Client: An arginine stands amid leucines and phenylalanines on a mostly helical patch of my target, a transglutaminase-like domain-containing protein from Enterobacterales. What suits that surface?

The target sequence is: MKNLINDVATEARALLNGILADCDTDDTTGTCLFASLLLARLAHSKGLLAVIRGGDGKADGGLFTIHGGYGHYWCEISINDELHIVDISADQFGFEGVIVKSINEAEGWPRYIPGNQDVVNAGVEELFNHGY

My starting nanobody is: EVQLLESGGGEVQPGGSLRLSCAASGFDFEFYTMSWYRQAPGKQREWVSTINLFGIIFYAESVKGRFTISRDNAKNTLYLQMSSLRAEDTAVYYCAKVPFLSFEDESKVSSWGQGTLVTVKP

Predicted starting complex, target first:
Amino acid sequence: MKNLINDVATEARALLNGILADCDTDDTTGTCLFASLLLARLAHSKGLLAVIRGGDGKADGGLFTIHGGYGHYWCEISINDELHIVDISADQFGFEGVIVKSINEAEGWPRYIPGNQDVVNAGVEELFNHGY
Amino acid sequence: EVQLLESGGGEVQPGGSLRLSCAASGFDFEFYTMSWYRQAPGKQREWVSTINLFGIIFYAESVKGRFTISRDNAKNTLYLQMSSLRAEDTAVYYCAKVPFLSFEDESKVSSWGQGTLVTVKP
């Protein structure tokens, strides 16, 4: 279970790295929604349930550090009713490039607070409509 | 090494139909956006149609309702079914591999095929 989610996250990060290398930039800044979509697609292909979460880093969720909050997207991935936070783009904030942690874990930084899901879903739709 | 190999071009009468194929290799096809572009003699290359990695499809207005893009991820193949062909459809058609970040912007295409010629006789 934990190994499967870690394997999916690692594979998704490798795919992301390959796609970014095909672009004009190696910079992961601004790729967190695409990264989350890629991760969710791969998780679904492995039979896992994935939901994209996000927030603005202010009053509506986000990724939080000791220096403040940031707008960000990530996945919640479940297997056998156990939810995990999975993030393959937190290195843009100085963390590891692959983070997997239980949703009930209260330790350490960064902290993930889900924002309004309708706003997140609208962002996903906008990315689709702009051809990402 | 990335390869995109188009086929299915040829000569056709106005109102006719052709089906183009693009065999892809050297990359994880199912995780990339794929597009068709075309270039008529003496003109700039123009976008025709896109199908992204999630199956969302887009068409240039000039081909909407006449062309159908599709993909078969199991065969690593992109298709363009063309019907009701017109003289202005005469062009070299190119298969394009596009990172997810952009699809209508030719400068964002990461790899091109060599093209297949479609000629619609006047």

Consultant: We can compare variants, numbering each chain sequentially rather than by an antibody scheme. None of these binders has been made or assayed, so structures and binding effects alike are predictions.

Client: Tell me whether F to V at position 54, with S to I at position 102, affects how the nanobody binds.

Consultant: It seems to: predicted binding weakens. F54 in CDR2 rests against the target's L37, F128 and that arginine, R41, while S102 in CDR3 only grazes target G131 and Y132. The variant has no reliable placement. Valine may cover the patch less well than a ring, but either mutation could be responsible.

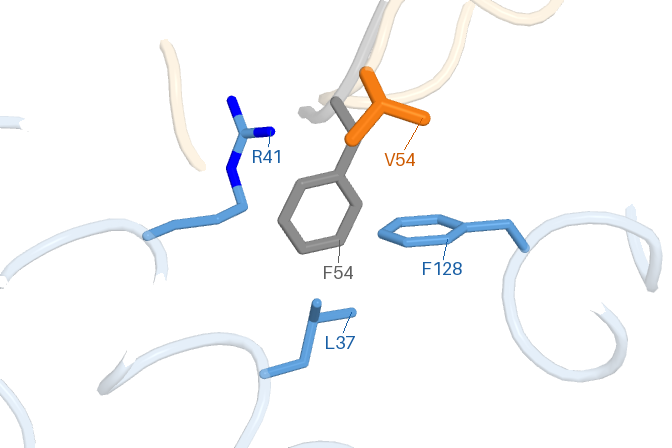
F to V at position 54 beside target L37, R41 and F128, with the old side chain gray, the new one orange and target residues blue. Here and below, any dashes link polar atoms that lie close in one sampled model; the text counts only contacts that most of the models share.

Client: Would K to E at position 108 be a gain or a loss?

Consultant: A predicted loss. K108 in CDR3 has no consistent contact with the target, and the variant's binding mode is uncertain. The mutation reverses a charge, but the contacts don't explain the result.

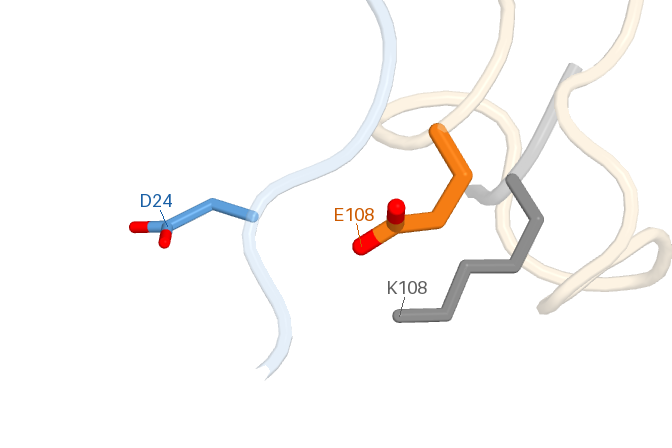
K to E at position 108, shown with target D24.

Client: If F to I at position 58 were the only difference, would binding remain the same?

Consultant: No, it is expected to decrease. F58 in CDR2 lies against target G131, and the isoleucine variant cannot be placed with confidence. Glycine leaves the backbone accessible, and a flat ring may fit there better than a branched chain. The starting design stays.

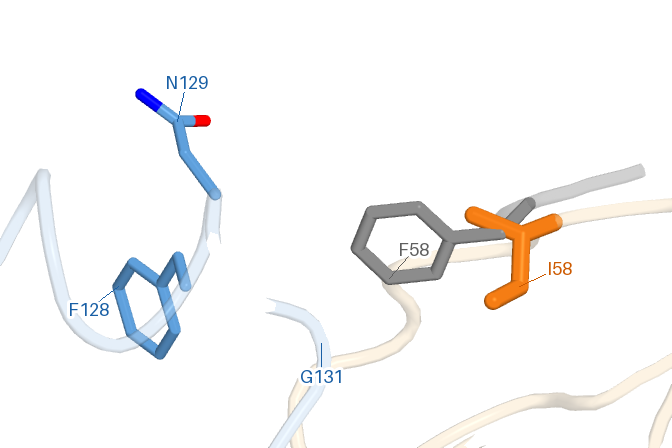
F to I at position 58, with target F128, N129 and G131.

Client: Does L to F at position 101, with F to Y at position 103, affect binding?

Consultant: It seems to: modelled binding improves, making this the best design so far. In CDR3, L101 touches target Y132, whereas F101 reaches F34, L37, L127, F128, G131 and Y132 and forms a backbone-to-backbone hydrogen bond with Y132. Binder Y103 keeps the contact with target H130 but gives up G131. Elsewhere, binder E30 gains a salt bridge to target R41. Broader packing and the new charge pair may both help, though neither mutation can be credited alone. Both carry forward.

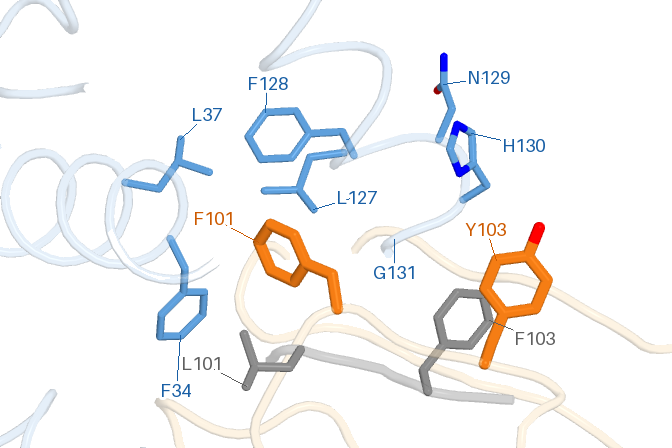
L to F at position 101 and F to Y at position 103, with target F34, L37 and L127 through G131.

Client: Would D to I at position 28, with F to L at position 100, be a gain or a loss?

Consultant: A large predicted loss. D28 in CDR1 touches target L15, and F100 in CDR3 nestles among target I19, C23, F34 and Y132. No dependable complex emerges after the swaps, so this pair alone cannot show which one hurts.

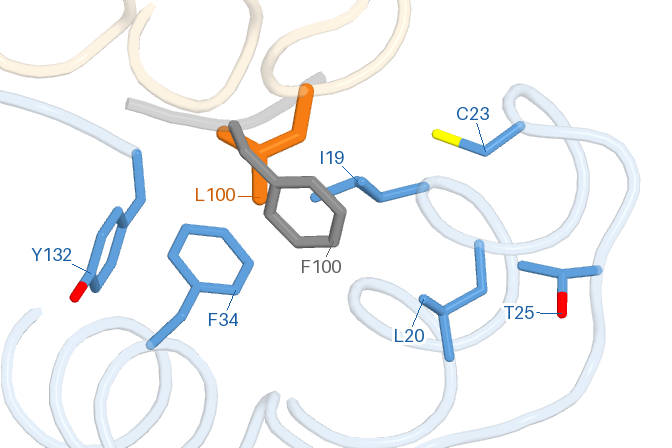
F to L at position 100, with target I19, C23, F34 and Y132.

Client: With L to P at position 53 and F to T at position 101, would binding remain the same?

Consultant: No, it is predicted to fall sharply. L53 in CDR2 leans on target F34 and hydrogen-bonds through its backbone to target R41, while binder F101 fills a broad hydrophobic patch. The variant's position is unresolved. Proline might distort that backbone, and threonine might be too small and polar for the patch.

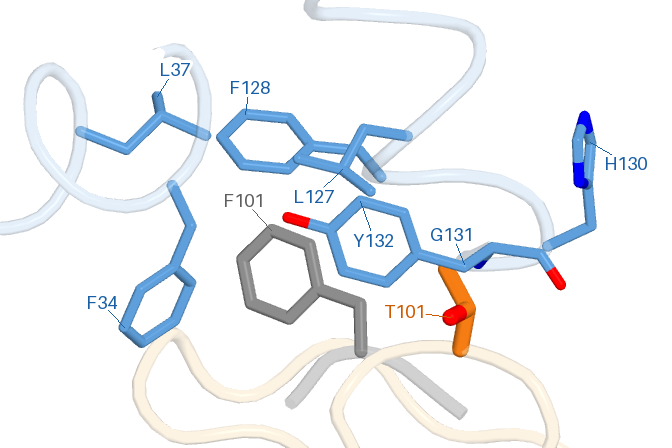
F to T at position 101, overlaid on the earlier design's pose, with target F34, L37, L127, F128 and Y132.

Client: Tell me whether D to F at position 28 matters by itself.

Consultant: It seems to: computed binding weakens greatly. Aspartate sits against target L15, yet phenylalanine yields no convincing arrangement. A leucine neighbor does not necessarily call for a hydrophobic partner. Both variants with a greasy residue here fare badly, so the loop may prefer something small and polar.

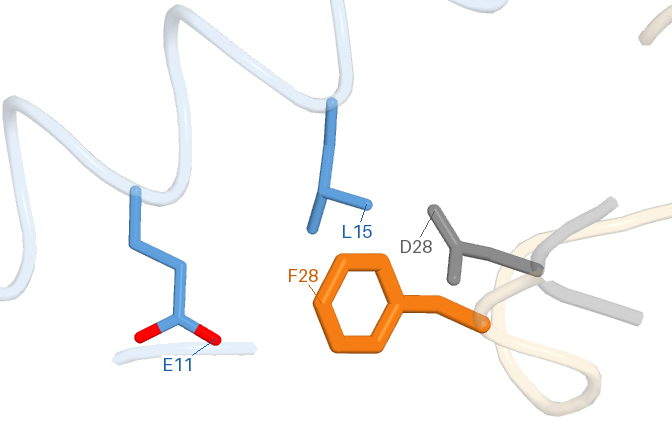
D to F at position 28, with target E11 and L15.

Client: Is I to V at position 56, with F to V at position 100, a gain or a loss?

Consultant: A large loss in the predictions. I56 in CDR2 touches target F128, and binder F100 occupies the patch around target I19 and F34. With both shortened, the nanobody has no clear docking position. Valine may reach too little of either surface, but the effects aren't separated.

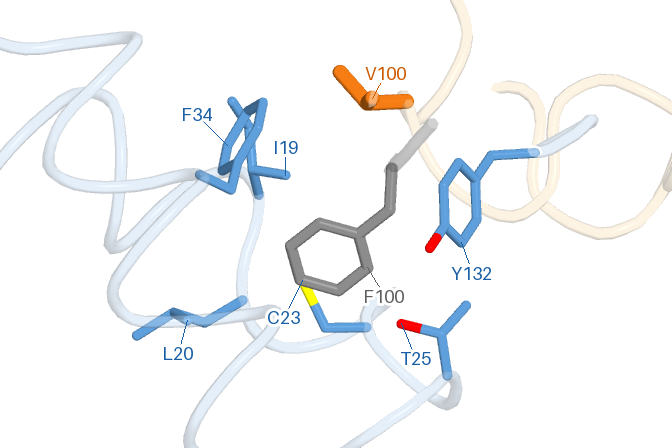
F to V at position 100, with target I19, C23, F34 and Y132.

Client: If F to Y at position 31 and F to L at position 100 were the only differences, would binding remain the same?

Consultant: No, it is predicted to increase, and both join the best design so far. Y31 in CDR1 covers target L15, L38, R41 and L42, just as phenylalanine does. Binder L100 likewise retains target I19, C23, F34 and Y132. Unchanged partners leave the gain unexplained. Leucine is evidently acceptable here, which points suspicion at isoleucine 28 in the earlier pairing.

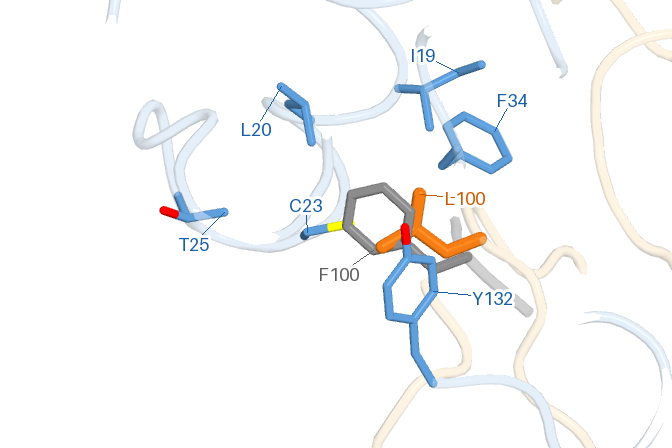
F to L at position 100, among target I19, C23, F34 and Y132.

Client: Tell me whether Y to G at position 31, with F to Y at position 101, affects binding.

Consultant: It seems to: expected binding becomes much weaker, with no trustworthy pose. Glycine removes the ring covering target L15, L38, R41 and L42. Tyrosine adds a hydroxyl where binder F101 meets target F34, L37, L127 and F128. Lost packing or a buried polar group could each be costly.

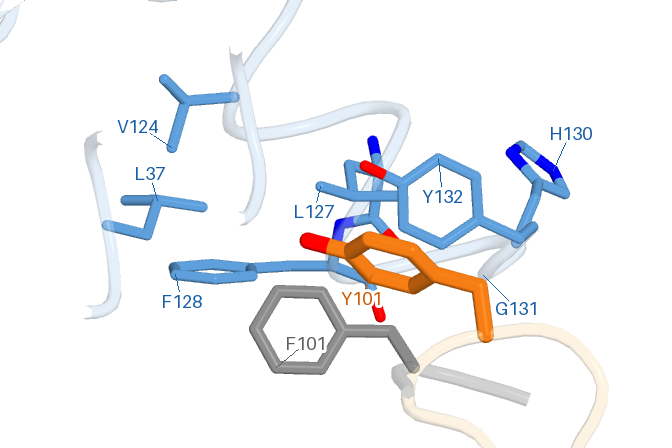
F to Y at position 101, overlaid on the earlier design's pose, with target L37, L127, F128 and Y132.

Client: Would Y to F at position 31, with F to L at position 54, be a gain or a loss?

Consultant: A large computed loss. Binder Y31 and F54 both press against target R41, with F54 also on L37 and F128, and the replacements' contacts are uncertain. Phenylalanine at 31 makes the same contacts as tyrosine in an earlier design, so I suspect the missing ring at 54, though this variant doesn't isolate it.

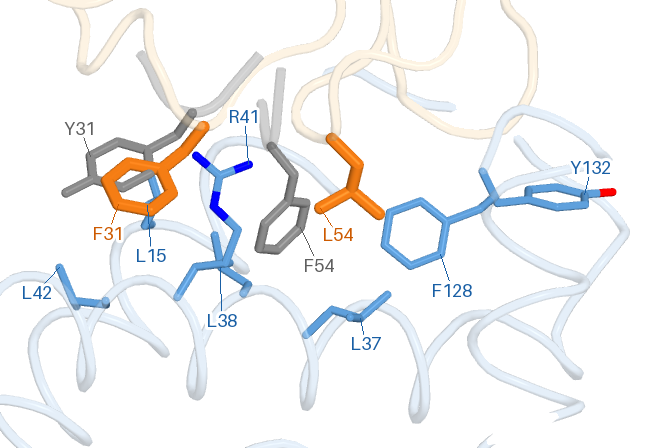
Y to F at position 31 and F to L at position 54, with target L15, L37, L38, R41, L42 and F128.

Client: With only F to L at position 101, would binding remain the same?

Consultant: No, it is expected to increase, so leucine returns in the best design so far. F101 contacts target F34, L37, L127 and F128 and bonds to the backbone of Y132, while L101 keeps F34 and L127. Binder L53 gains contact with target F34, and binder Y103 loses a hydrogen bond to the target's F128 backbone. Perhaps the smaller residue lets its neighbors settle better. More contacts at one position need not mean a better design.

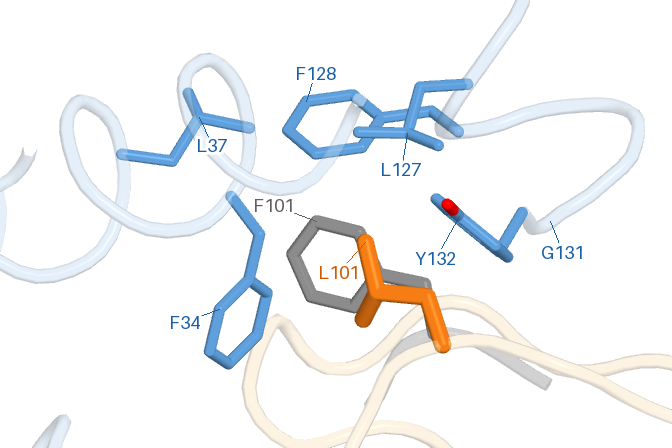
F to L at position 101, with target F34, L37, L127, F128 and Y132.

Client: Does L to V at position 53, with L to M at position 100, affect binding?

Consultant: It seems to: predicted binding drops steeply. Both binder leucines touch target F34, and L100 also meets target C23. The variant finds no well-defined fit. Since both replacements remain hydrophobic, shape probably matters at one or both positions.

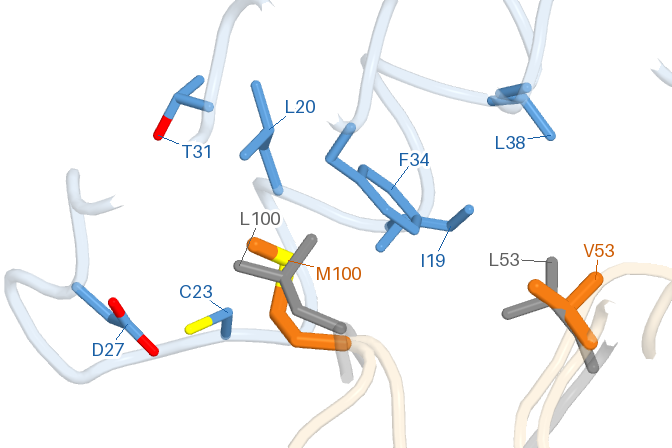
L to V at position 53 and L to M at position 100, with target I19, C23, F34 and L38.

Client: Would L to Y at position 53, with S to G at position 110, be a gain or a loss?

Consultant: A heavy predicted loss. Binder L53 sits on target F34 with its backbone bonded to R41, whereas S110 in CDR3 merely brushes target D22. The new contacts cannot be assigned reliably. Tyrosine may crowd the interface, or glycine may loosen CDR3.

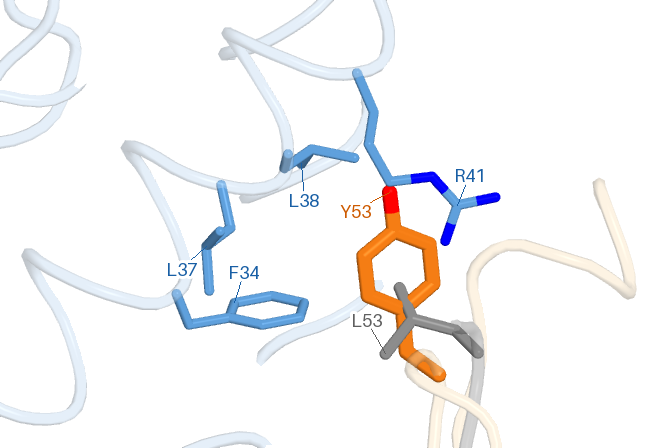
L to Y at position 53, with target F34, L37, L38 and R41.

Client: If F to H at position 58 and Y to F at position 103 were the only differences, would binding remain the same?

Consultant: No, modelled binding increases, and both mutations carry forward. Binder F58 rests on target N129, while H58 hydrogen-bonds to the target's F128 backbone. Binder F103 gives up tyrosine's bond to the N129 backbone but lies along target N129, H130 and G131. Histidine may suit this exposed backbone by being both flat and polar, although its contribution isn't isolated.

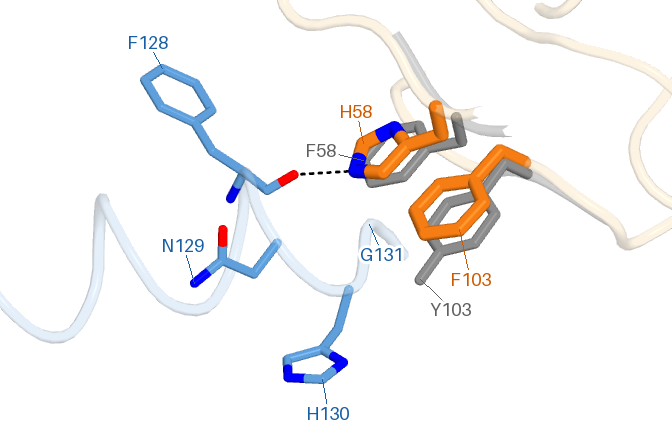
F to H at position 58 and Y to F at position 103, with target F128 through G131.

Client: Tell me whether F to G at position 54 affects binding.

Consultant: It seems to: predicted binding weakens, so phenylalanine stays. Its ring covers target L37, R41 and F128, while glycine scarcely reaches the latter two. Binder D28 and L53 gain packing against target L15 and R41 respectively, and binder N52 bonds to the F128 backbone. However, the binder loses E30's salt bridge, H58's hydrogen bond and L100's contact with target I19. The ring may help position the wider interface.

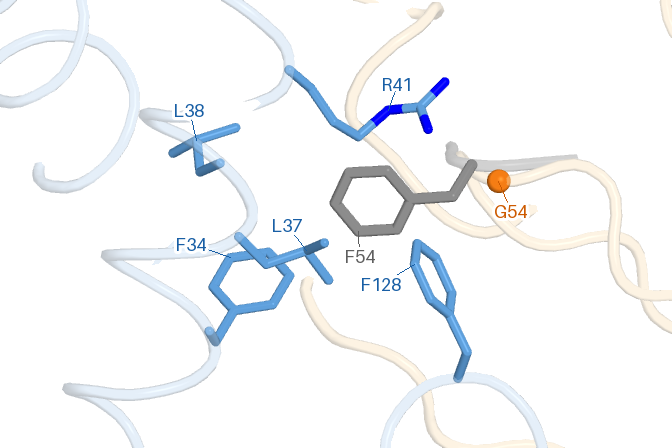
F to G at position 54, with target L37, R41 and F128.

Client: Which design comes out best overall?

Consultant: The one with Y31, H58 and L100 as its only differences from the start. It is predicted to bind far better, with a confidently modelled interface.

Its sequence is: EVQLLESGGGEVQPGGSLRLSCAASGFDFEYYTMSWYRQAPGKQREWVSTINLFGIIHYAESVKGRFTISRDNAKNTLYLQMSSLRAEDTAVYYCAKVPLLSFEDESKVSSWGQGTLVTVKP

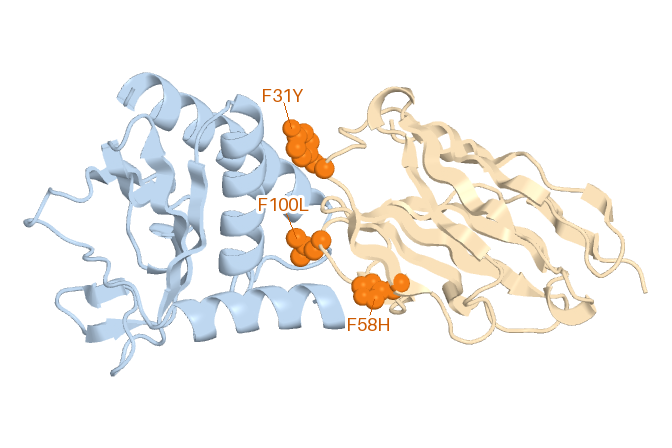
The whole final complex, with the target pale blue, the binder pale orange and side chains that differ from the start as orange spheres.

Client: So what does this target want from a binder?

Consultant: The predictions favor aromatic rings at binder positions 31 and 54, against target R41 and its hydrophobic neighbors, with binder E30 supplying the opposite charge. They favor leucines at 53, 100 and 101 around target F34. Along target F128 through G131, binder I56 and F103 provide packing and H58 a hydrogen bond. Target D22 takes a hydrogen bond from binder Y32, a salt bridge from K97 and packing from P99, though no variant probes those three.

The predictions argue against removing the ring at 54, or placing phenylalanine at 28, isoleucine at 58 or glutamate at 108. More tentatively, because the mutations come in pairs, they disfavor glycine at 31, replacing L53, valine or methionine at 100, and hydroxyl-bearing side chains at 101.